# Mutational analysis of a minibinder against a DUF393 domain-containing protein

The target was a DUF393 domain-containing protein from the Terrabacteria group.

Target sequence: MGAAGTRGAATEWMQREPFEAFLHARTRPGGRDDQAGTVLLWRSRDGLTQHAAVTLGGGWALHKAAQTWWTPRVVLPTPRLIRVSRSVGWWLSRRQLR

Starting binder sequence: MFYSFRDLVDAALDARERGYTQRQLRRAYIRSFRRTARIYKFGRRNMGRREFRRFARRFRGFVREEWGDYDRYRDPDDYDPDDDVLLRLINND

The predicted pose of the binder on its target:
Amino acid sequence: MGAAGTRGAATEWMQREPFEAFLHARTRPGGRDDQAGTVLLWRSRDGLTQHAAVTLGGGWALHKAAQTWWTPRVVLPTPRLIRVSRSVGWWLSRRQLR
Amino acid sequence: MFYSFRDLVDAALDARERGYTQRQLRRAYIRSFRRTARIYKFGRRNMGRREFRRFARRFRGFVREEWGDYDRYRDPDDYDPDDDVLLRLINND
């Protein structure tokens, strides 16, 4: 029941070709949750990215849970960020920023 | 107003280059959470009644869910009146 449940806005900013082109060009698979520069990606089965966050090192991460104007960018512990970002049908994977 | 993933990437690259300490990151968390009080006050002053009621319900849910972890990370010596705004919000309806 977290802010990550705000659906339409998050989907829009994660659309398609520019975001996927960035992932292809500027990341590679893997990454540790406790280092800075890991991208946490939640994708649905159809391959669409539903949410993304970045790690800042030391067990901390940053995301904007929804695209609504009132949803701030928030730094929080990585395990908490992962927990509040869960949704049925979403799969978490990791990419490291080049 | 929409936010791009690029701003998050820039923050992560900066963190990798500079190497933030635990204290710096914990303070960033505290500041980001406290900022929500200012957003709530802005909404109360500037939104129409129906829009604010919907916003406030969702906003209160967000703060209530996150408060327990936030409260454990904030320092008792680091008092800020924004914490009181948020606490009243989740306790009073």

All structures and binding changes described here were predicted by computation, and none was measured.

## Polar contacts around the interface

Met1Asn/Ser4Asp/Asp7Glu/Glu66Gln was predicted to favor complex formation relative to the starting binder. In helix 1, Ser4 had lacked a steady partner and Asp7 had only grazed the target's Arg73. Asp4 and Glu7 both formed salt bridges with that arginine, and the longer Glu7 also packed against it. Asn1 made only glancing contacts, while Gln66 in helix 3 gave up a salt bridge to the target's Arg80. The new charge pairs plausibly outweighed that loss. This mutant became the parent, the best design so far, on which further mutations were made and judged.

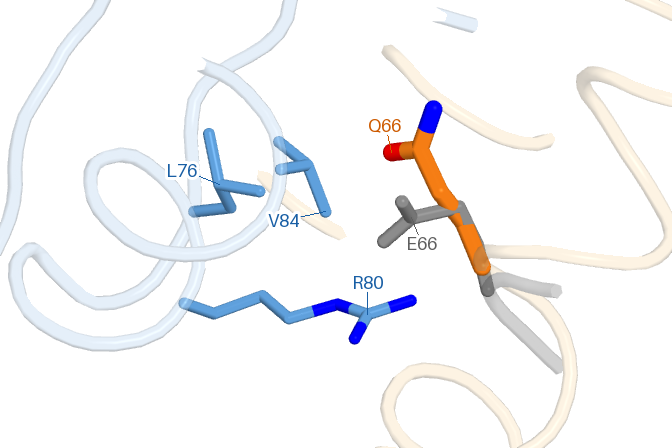
Glu66Gln beside the target's Leu76, Arg80 and Val84, with the old side chain gray, the new one orange and target residues blue. Each close-up shows one of several predicted models, with close polar atoms joined by dashes; the text counts only contacts that most of the models share.

When Gln22Asn/Phe62Tyr was introduced, predicted binding stayed about the same. The shorter Asn22 in helix 2 kept a hydrogen bond to the target's Trp60 but no longer reached the backbone of Gly58. In helix 3, Tyr62 packed against the target's Met1, whereas Phe62 had contacted Trp70. These conservative changes appeared to be tolerated together, and the parent was retained.

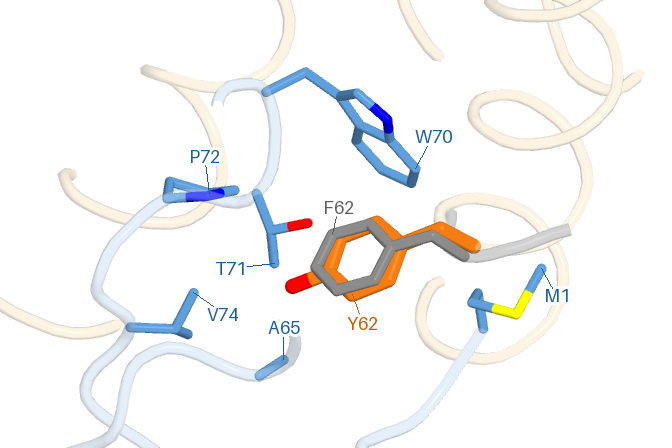
Phe62Tyr near the target's Met1, Trp70 and Pro72.

## The hydrophobic face of helix 1

With Phe2Leu/Asp4Glu/Ala11Ile/Leu25Ile, the parent remained the better binder in the predictions. Phe2 had lain against the target's Trp13, Pro18, Phe19 and Phe22, and the smaller leucine lost Trp13, as did the binder's Phe5. Glu4 exchanged the salt bridge with the target's Arg73 for packing on Lys64. Ile11 and Ile25 added contacts with the target's Leu62 and Val75, respectively, but these apparently did not compensate.

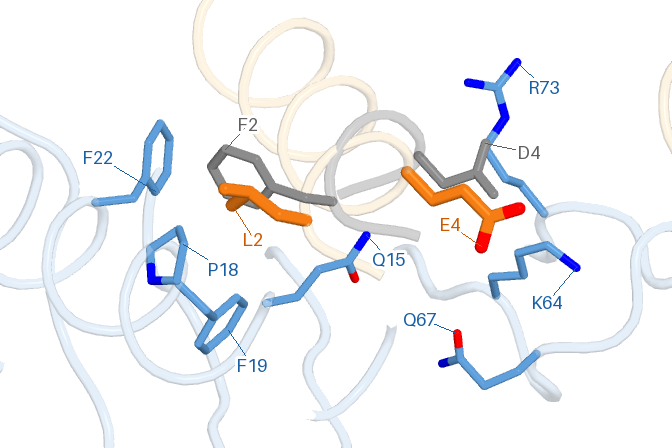
Phe2Leu and Asp4Glu with the target's Pro18, Phe19, Phe22, Lys64 and Arg73.

The set Phe5Met/Ala12Ile/Leu25Asp/Phe42Met fell far below the parent in predicted binding, and no reliable complex could be modelled. In the parent, Phe5 sat among the target's Trp13, Phe19, Phe22, Val39 and Ala52. Ala12 lay against the target's Val54, Leu25 against Leu56 and Trp60, and Phe42 against Trp69. Removing the Phe5 ring, crowding position 12 or placing a charge on a nonpolar surface could each have been responsible.

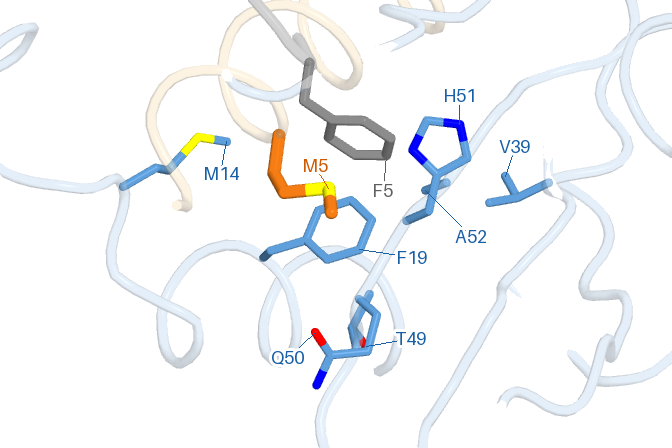
Phe5Met with the target's Phe19, Val39 and Ala52.

Phe2Tyr/Gln22Leu likely disfavored complex formation, according to the model. Tyr2, like Leu2 before it, lost the target's Trp13, so an aromatic ring alone did not preserve that contact. Leu22 packed on the target's Gly58, but its hydrocarbon side chain could not replace the hydrogen bonds to Gly58 and Trp60. The binder's Asp4 and Ser32 also lost polar contacts, and neither mutation could be singled out.

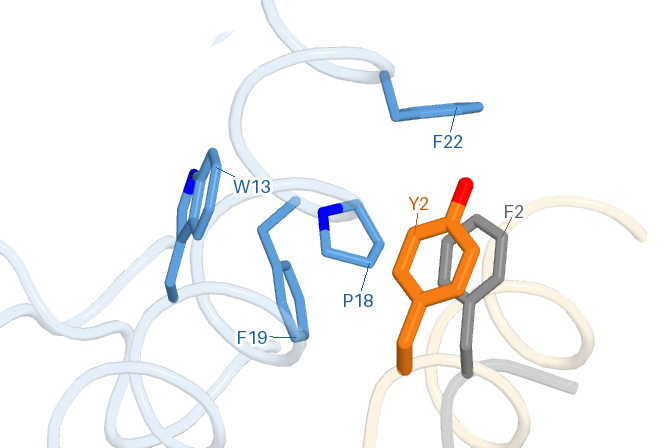
Phe2Tyr beside the target's Trp13, Pro18, Phe19 and Phe22.

## Charged side chains of helices 1 and 3

Introducing Arg16Ile/Gln66Glu weakened predicted binding. Arg16 in helix 1 had packed on the target's Ala36 and hydrogen-bonded to the backbone of Leu97. Isoleucine contacted Ala36 and Leu56 but had no side-chain donor for that bond. The restored Glu66 found no steady partner. The binder also shifted, drawing its Phe2 away from the target's Trp13, Pro18 and Phe19.

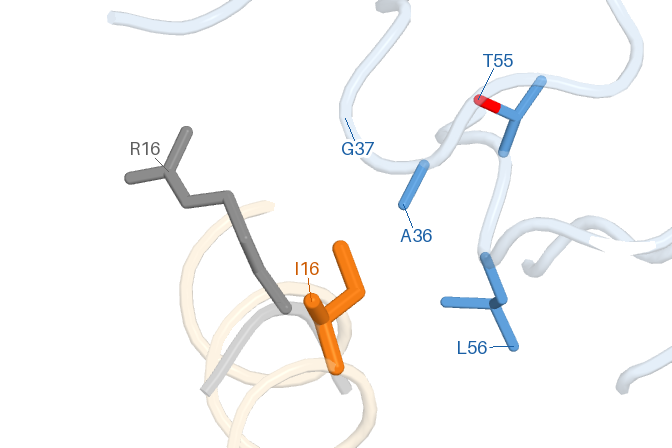
Arg16Ile near the target's Ala36 and Leu56, with the old binder superimposed on the new pose.

Arg16Ile/Glu65Gln also left the parent as the stronger predicted binder. Gln65 retained the hydrogen bond to the target's Arg80, which used the binder's backbone and so required no particular side chain. Ile16 again lost the bond to the target's Leu97, and Phe2 lost contact with the target's Trp13 and Phe22. As the change common to both mutants, Arg16Ile was the likeliest cause, perhaps because the arginine helped hold helix 1 in place.

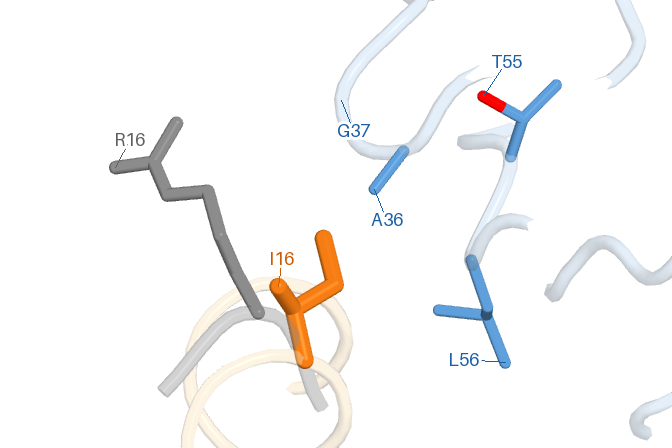
Arg16Ile with the target's Ala36, Gly37 and Leu56, the old binder overlaid on the new pose.

The pair Glu7Asp/Phe42Met roughly matched the parent in computed binding and was not carried forward. Asp7 kept the salt bridge to the target's Arg73 without packing against it, while Asp4 lost its own bridge. Met42 in helix 2 gave up contact with the target's Trp69. Neither loss appeared costly, suggesting that Phe42Met was not the main fault in the earlier mutant containing it.

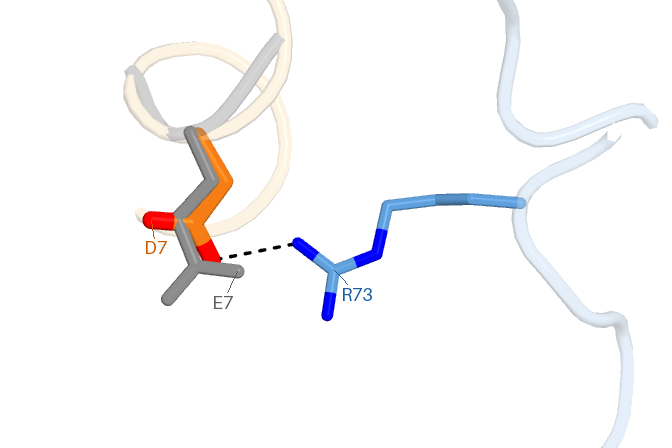
Glu7Asp beside the target's Arg73.

## Side-chain size along helix 1

Ala12His/Leu13Phe/Phe62Tyr/Glu65Asp was predicted to disfavor complex formation strongly, and it yielded no dependable binding arrangement. Ala12 and Leu13 had rested against the target's Val54 and Leu97, respectively, and both replacements were bulkier. Tyr62 had been tolerated earlier, and Glu65 had bonded to the target through its backbone. Crowding beneath helix 1 was therefore a reasonable inference, especially as both enlargements of Ala12 occurred in mutants that could not be placed reliably.

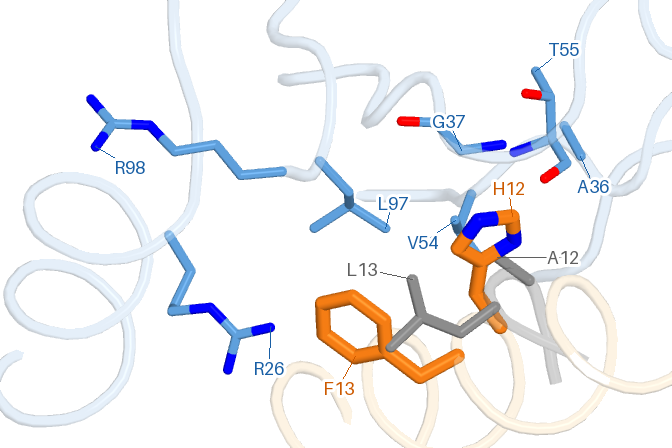
Ala12His and Leu13Phe near the target's Ala36, Val54 and Leu97.

Once Asn1Gln/Ala37Ile was introduced, modelled binding weakened. Gln1 brushed the target's Gln15 and Gln67, whereas Asn1 had brushed Trp13 and Gln67. Position 37 in helix 2 had no steady contact in either form. Elsewhere, Asp4 lost its salt bridge and Phe5 traded the target's Trp13 for Val54. The contacts of the mutated residues did not explain the decline.

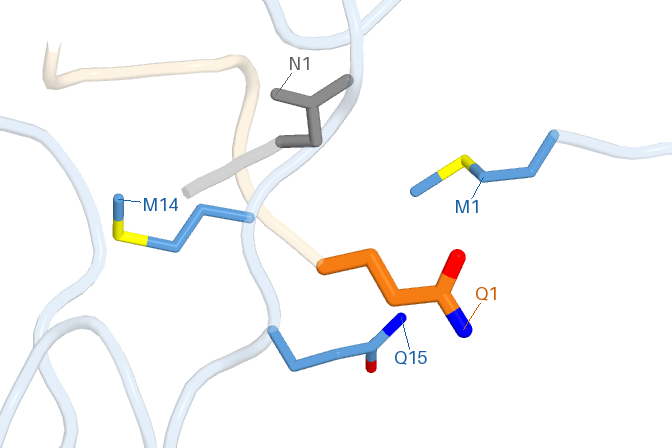
Asn1Gln near the target's Met1, Met14 and Gln15, with the old binder superimposed on the new pose.

With Leu8Met/Leu86Ala, the parent was outperformed in the predictions, and the mutant replaced it. Met8 kept leucine's contacts with the target's Leu62, His63 and Arg73 but not with Val54. Position 86 in helix 4 made no steady contact before or after. The binder's Ile39 and Phe55 gained packing on the target's Trp69, and Asn1 gained a backbone hydrogen bond to Gln67, although Ser32 and Thr36 lost contacts. The flexible, unbranched methionine may have let the binder settle better, but its effect was not isolated.

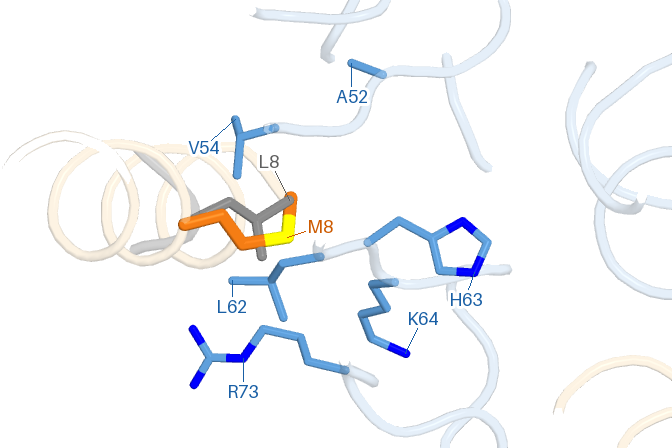
Leu8Met among the target's Val54, Leu62, His63 and Arg73.

## Aromatic residues of helices 1 and 3

The combination Glu7Ile/Tyr73His greatly underperformed the new parent in predicted binding. Ile7 still packed on the target's Arg73 but could not form a salt bridge. The binder's Tyr73 in helix 3 had spanned the target's Trp60 and Pro77, whereas the smaller, more polar histidine reached only Trp60. Phe2 and Phe5 also lost the target's Trp13. Either mutation could have contributed.

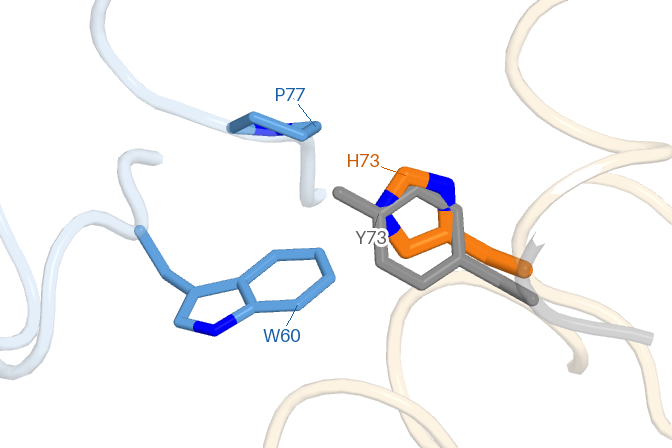
Tyr73His beside the target's Trp60 and Pro77.

Phe5Tyr/Phe59Ala likely disfavored complex formation by a large margin in the model. Tyr5 hydrogen-bonded to the backbone of the target's Pro18 but lost Trp13, Val39 and Ala52. The binder shifted, and its Phe2 lost much of its packing. In helix 3, Ala59 was too short to reach the target's Trp70 as phenylalanine had. A hydroxyl probably suited the nonpolar site around position 5 poorly, although the missing Phe59 ring may have mattered as much.

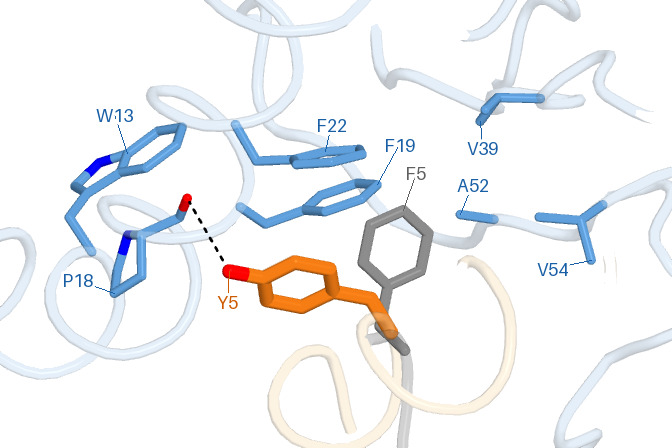
Phe5Tyr among the target's Trp13, Pro18, Phe19, Phe22 and Val39.

When Trp67Phe/Arg88Asp was introduced, predicted binding improved, and both mutations were carried forward. Trp67 in helix 3 had packed on the target's Val74, and the smaller phenylalanine contacted both Val74 and Leu76. Met8 regained the target's Val54, and Ser32 recovered its hydrogen bond to the backbone of Val75. Position 88 in helix 4 had no steady contact. A closer fit against the target's strand was plausible, though an indirect effect of the charge reversal could not be excluded.

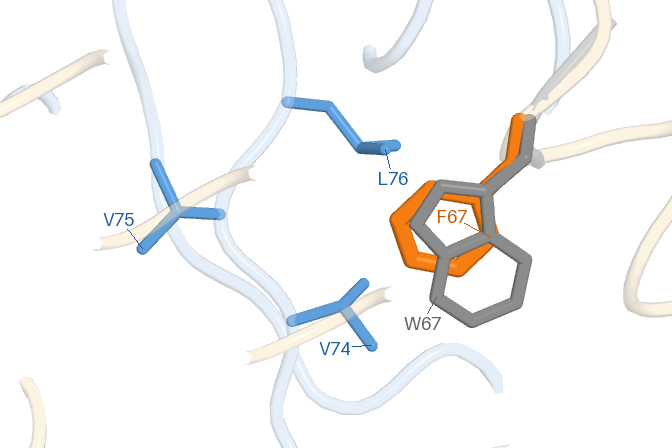
Trp67Phe against the target's Val74, Val75 and Leu76.

## Contacts near the target's Leu56, Arg73 and Arg80

With Ala11Met/Leu25Gln, the parent was about equalled as a predicted binder and stayed in place. Met11 packed on the target's Leu62, which alanine had scarcely reached. Gln25 preserved packing on the target's Leu56 and Trp60 and added a hydrogen bond to the Leu56 backbone, suggesting that a long, neutral polar side chain could fit here. Contacts lost by the binder's Asp4, Phe5 and Met8 may have offset these gains.

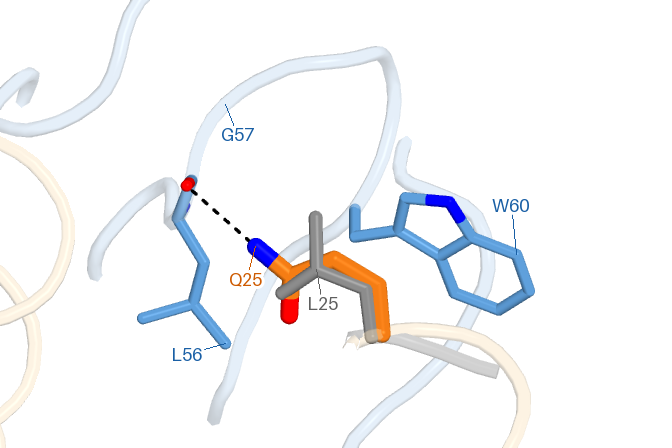
Leu25Gln beside the target's Leu56, Gly57 and Trp60.

The set Glu7Leu/Glu65Asn was about level with the parent in computed binding and was not adopted. Glu7, which in this parent only packed on the target's Arg73, gave way to a leucine that merely grazed it. Asn65 retained the backbone hydrogen bond to the target's Arg80 and the packing on Val84. Phe2 and Phe5 lost the target's Trp13 without evident penalty. Thus neither that contact nor an acid at position 7 appeared essential, which cast more suspicion on Tyr73His in the earlier pairing with Glu7Ile.

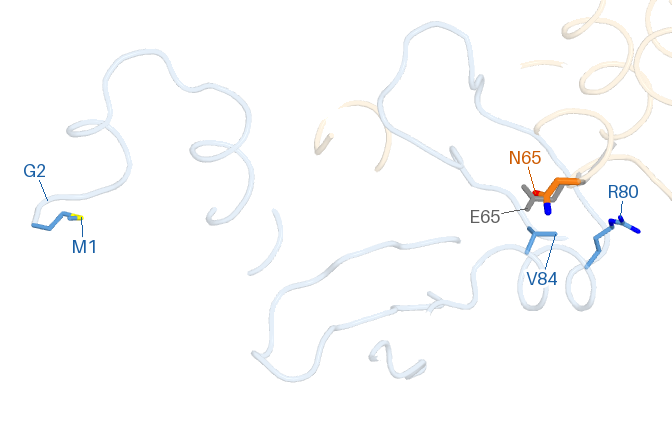
Glu65Asn near the target's Arg80 and Val84.

## The interface as a whole

The best design carried Met1Asn/Ser4Asp/Asp7Glu/Leu8Met/Glu66Gln/Trp67Phe/Leu86Ala/Arg88Asp. It was predicted to bind far better than the starting design, with a confidently modelled interface.

Final binder sequence: NFYDFREMVDAALDARERGYTQRQLRRAYIRSFRRTARIYKFGRRNMGRREFRRFARRFRGFVREQFGDYDRYRDPDDYDPDDDVALDLINND

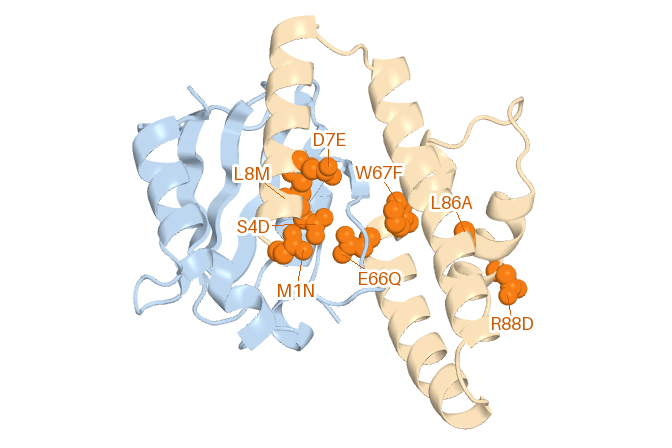
The final complex, with the target pale blue, the binder pale orange and side chains that differ from the start shown as orange spheres.

Although no mutation was tested alone, the predictions favored a largely hydrophobic interface secured by a few polar contacts. On binder helix 1, they favored phenylalanines at positions 2 and 5 against the target's aromatic cluster, methionine at 8 against Leu62, and a small alanine at 12 against Val54. Arginine was preferred at 16, where it bonded to the target's backbone, and the best design paired Asp4 with the target's Arg73.

On helices 2 and 3, the predictions favored an amide at 22 and leucine or glutamine at 25 beside the target's Trp60, with Tyr73 bridging Trp60 and Pro77. Phe59 against the target's Trp70 and Phe67 against Val74 and Leu76 supplied further packing, while binder positions 7, 42, 62 and 65 tolerated some variation. The changes to avoid, on this evidence, were bulk at 12, replacement of Phe2, Phe5 or Arg16, an acid at 25, and smaller side chains at 59 or 73.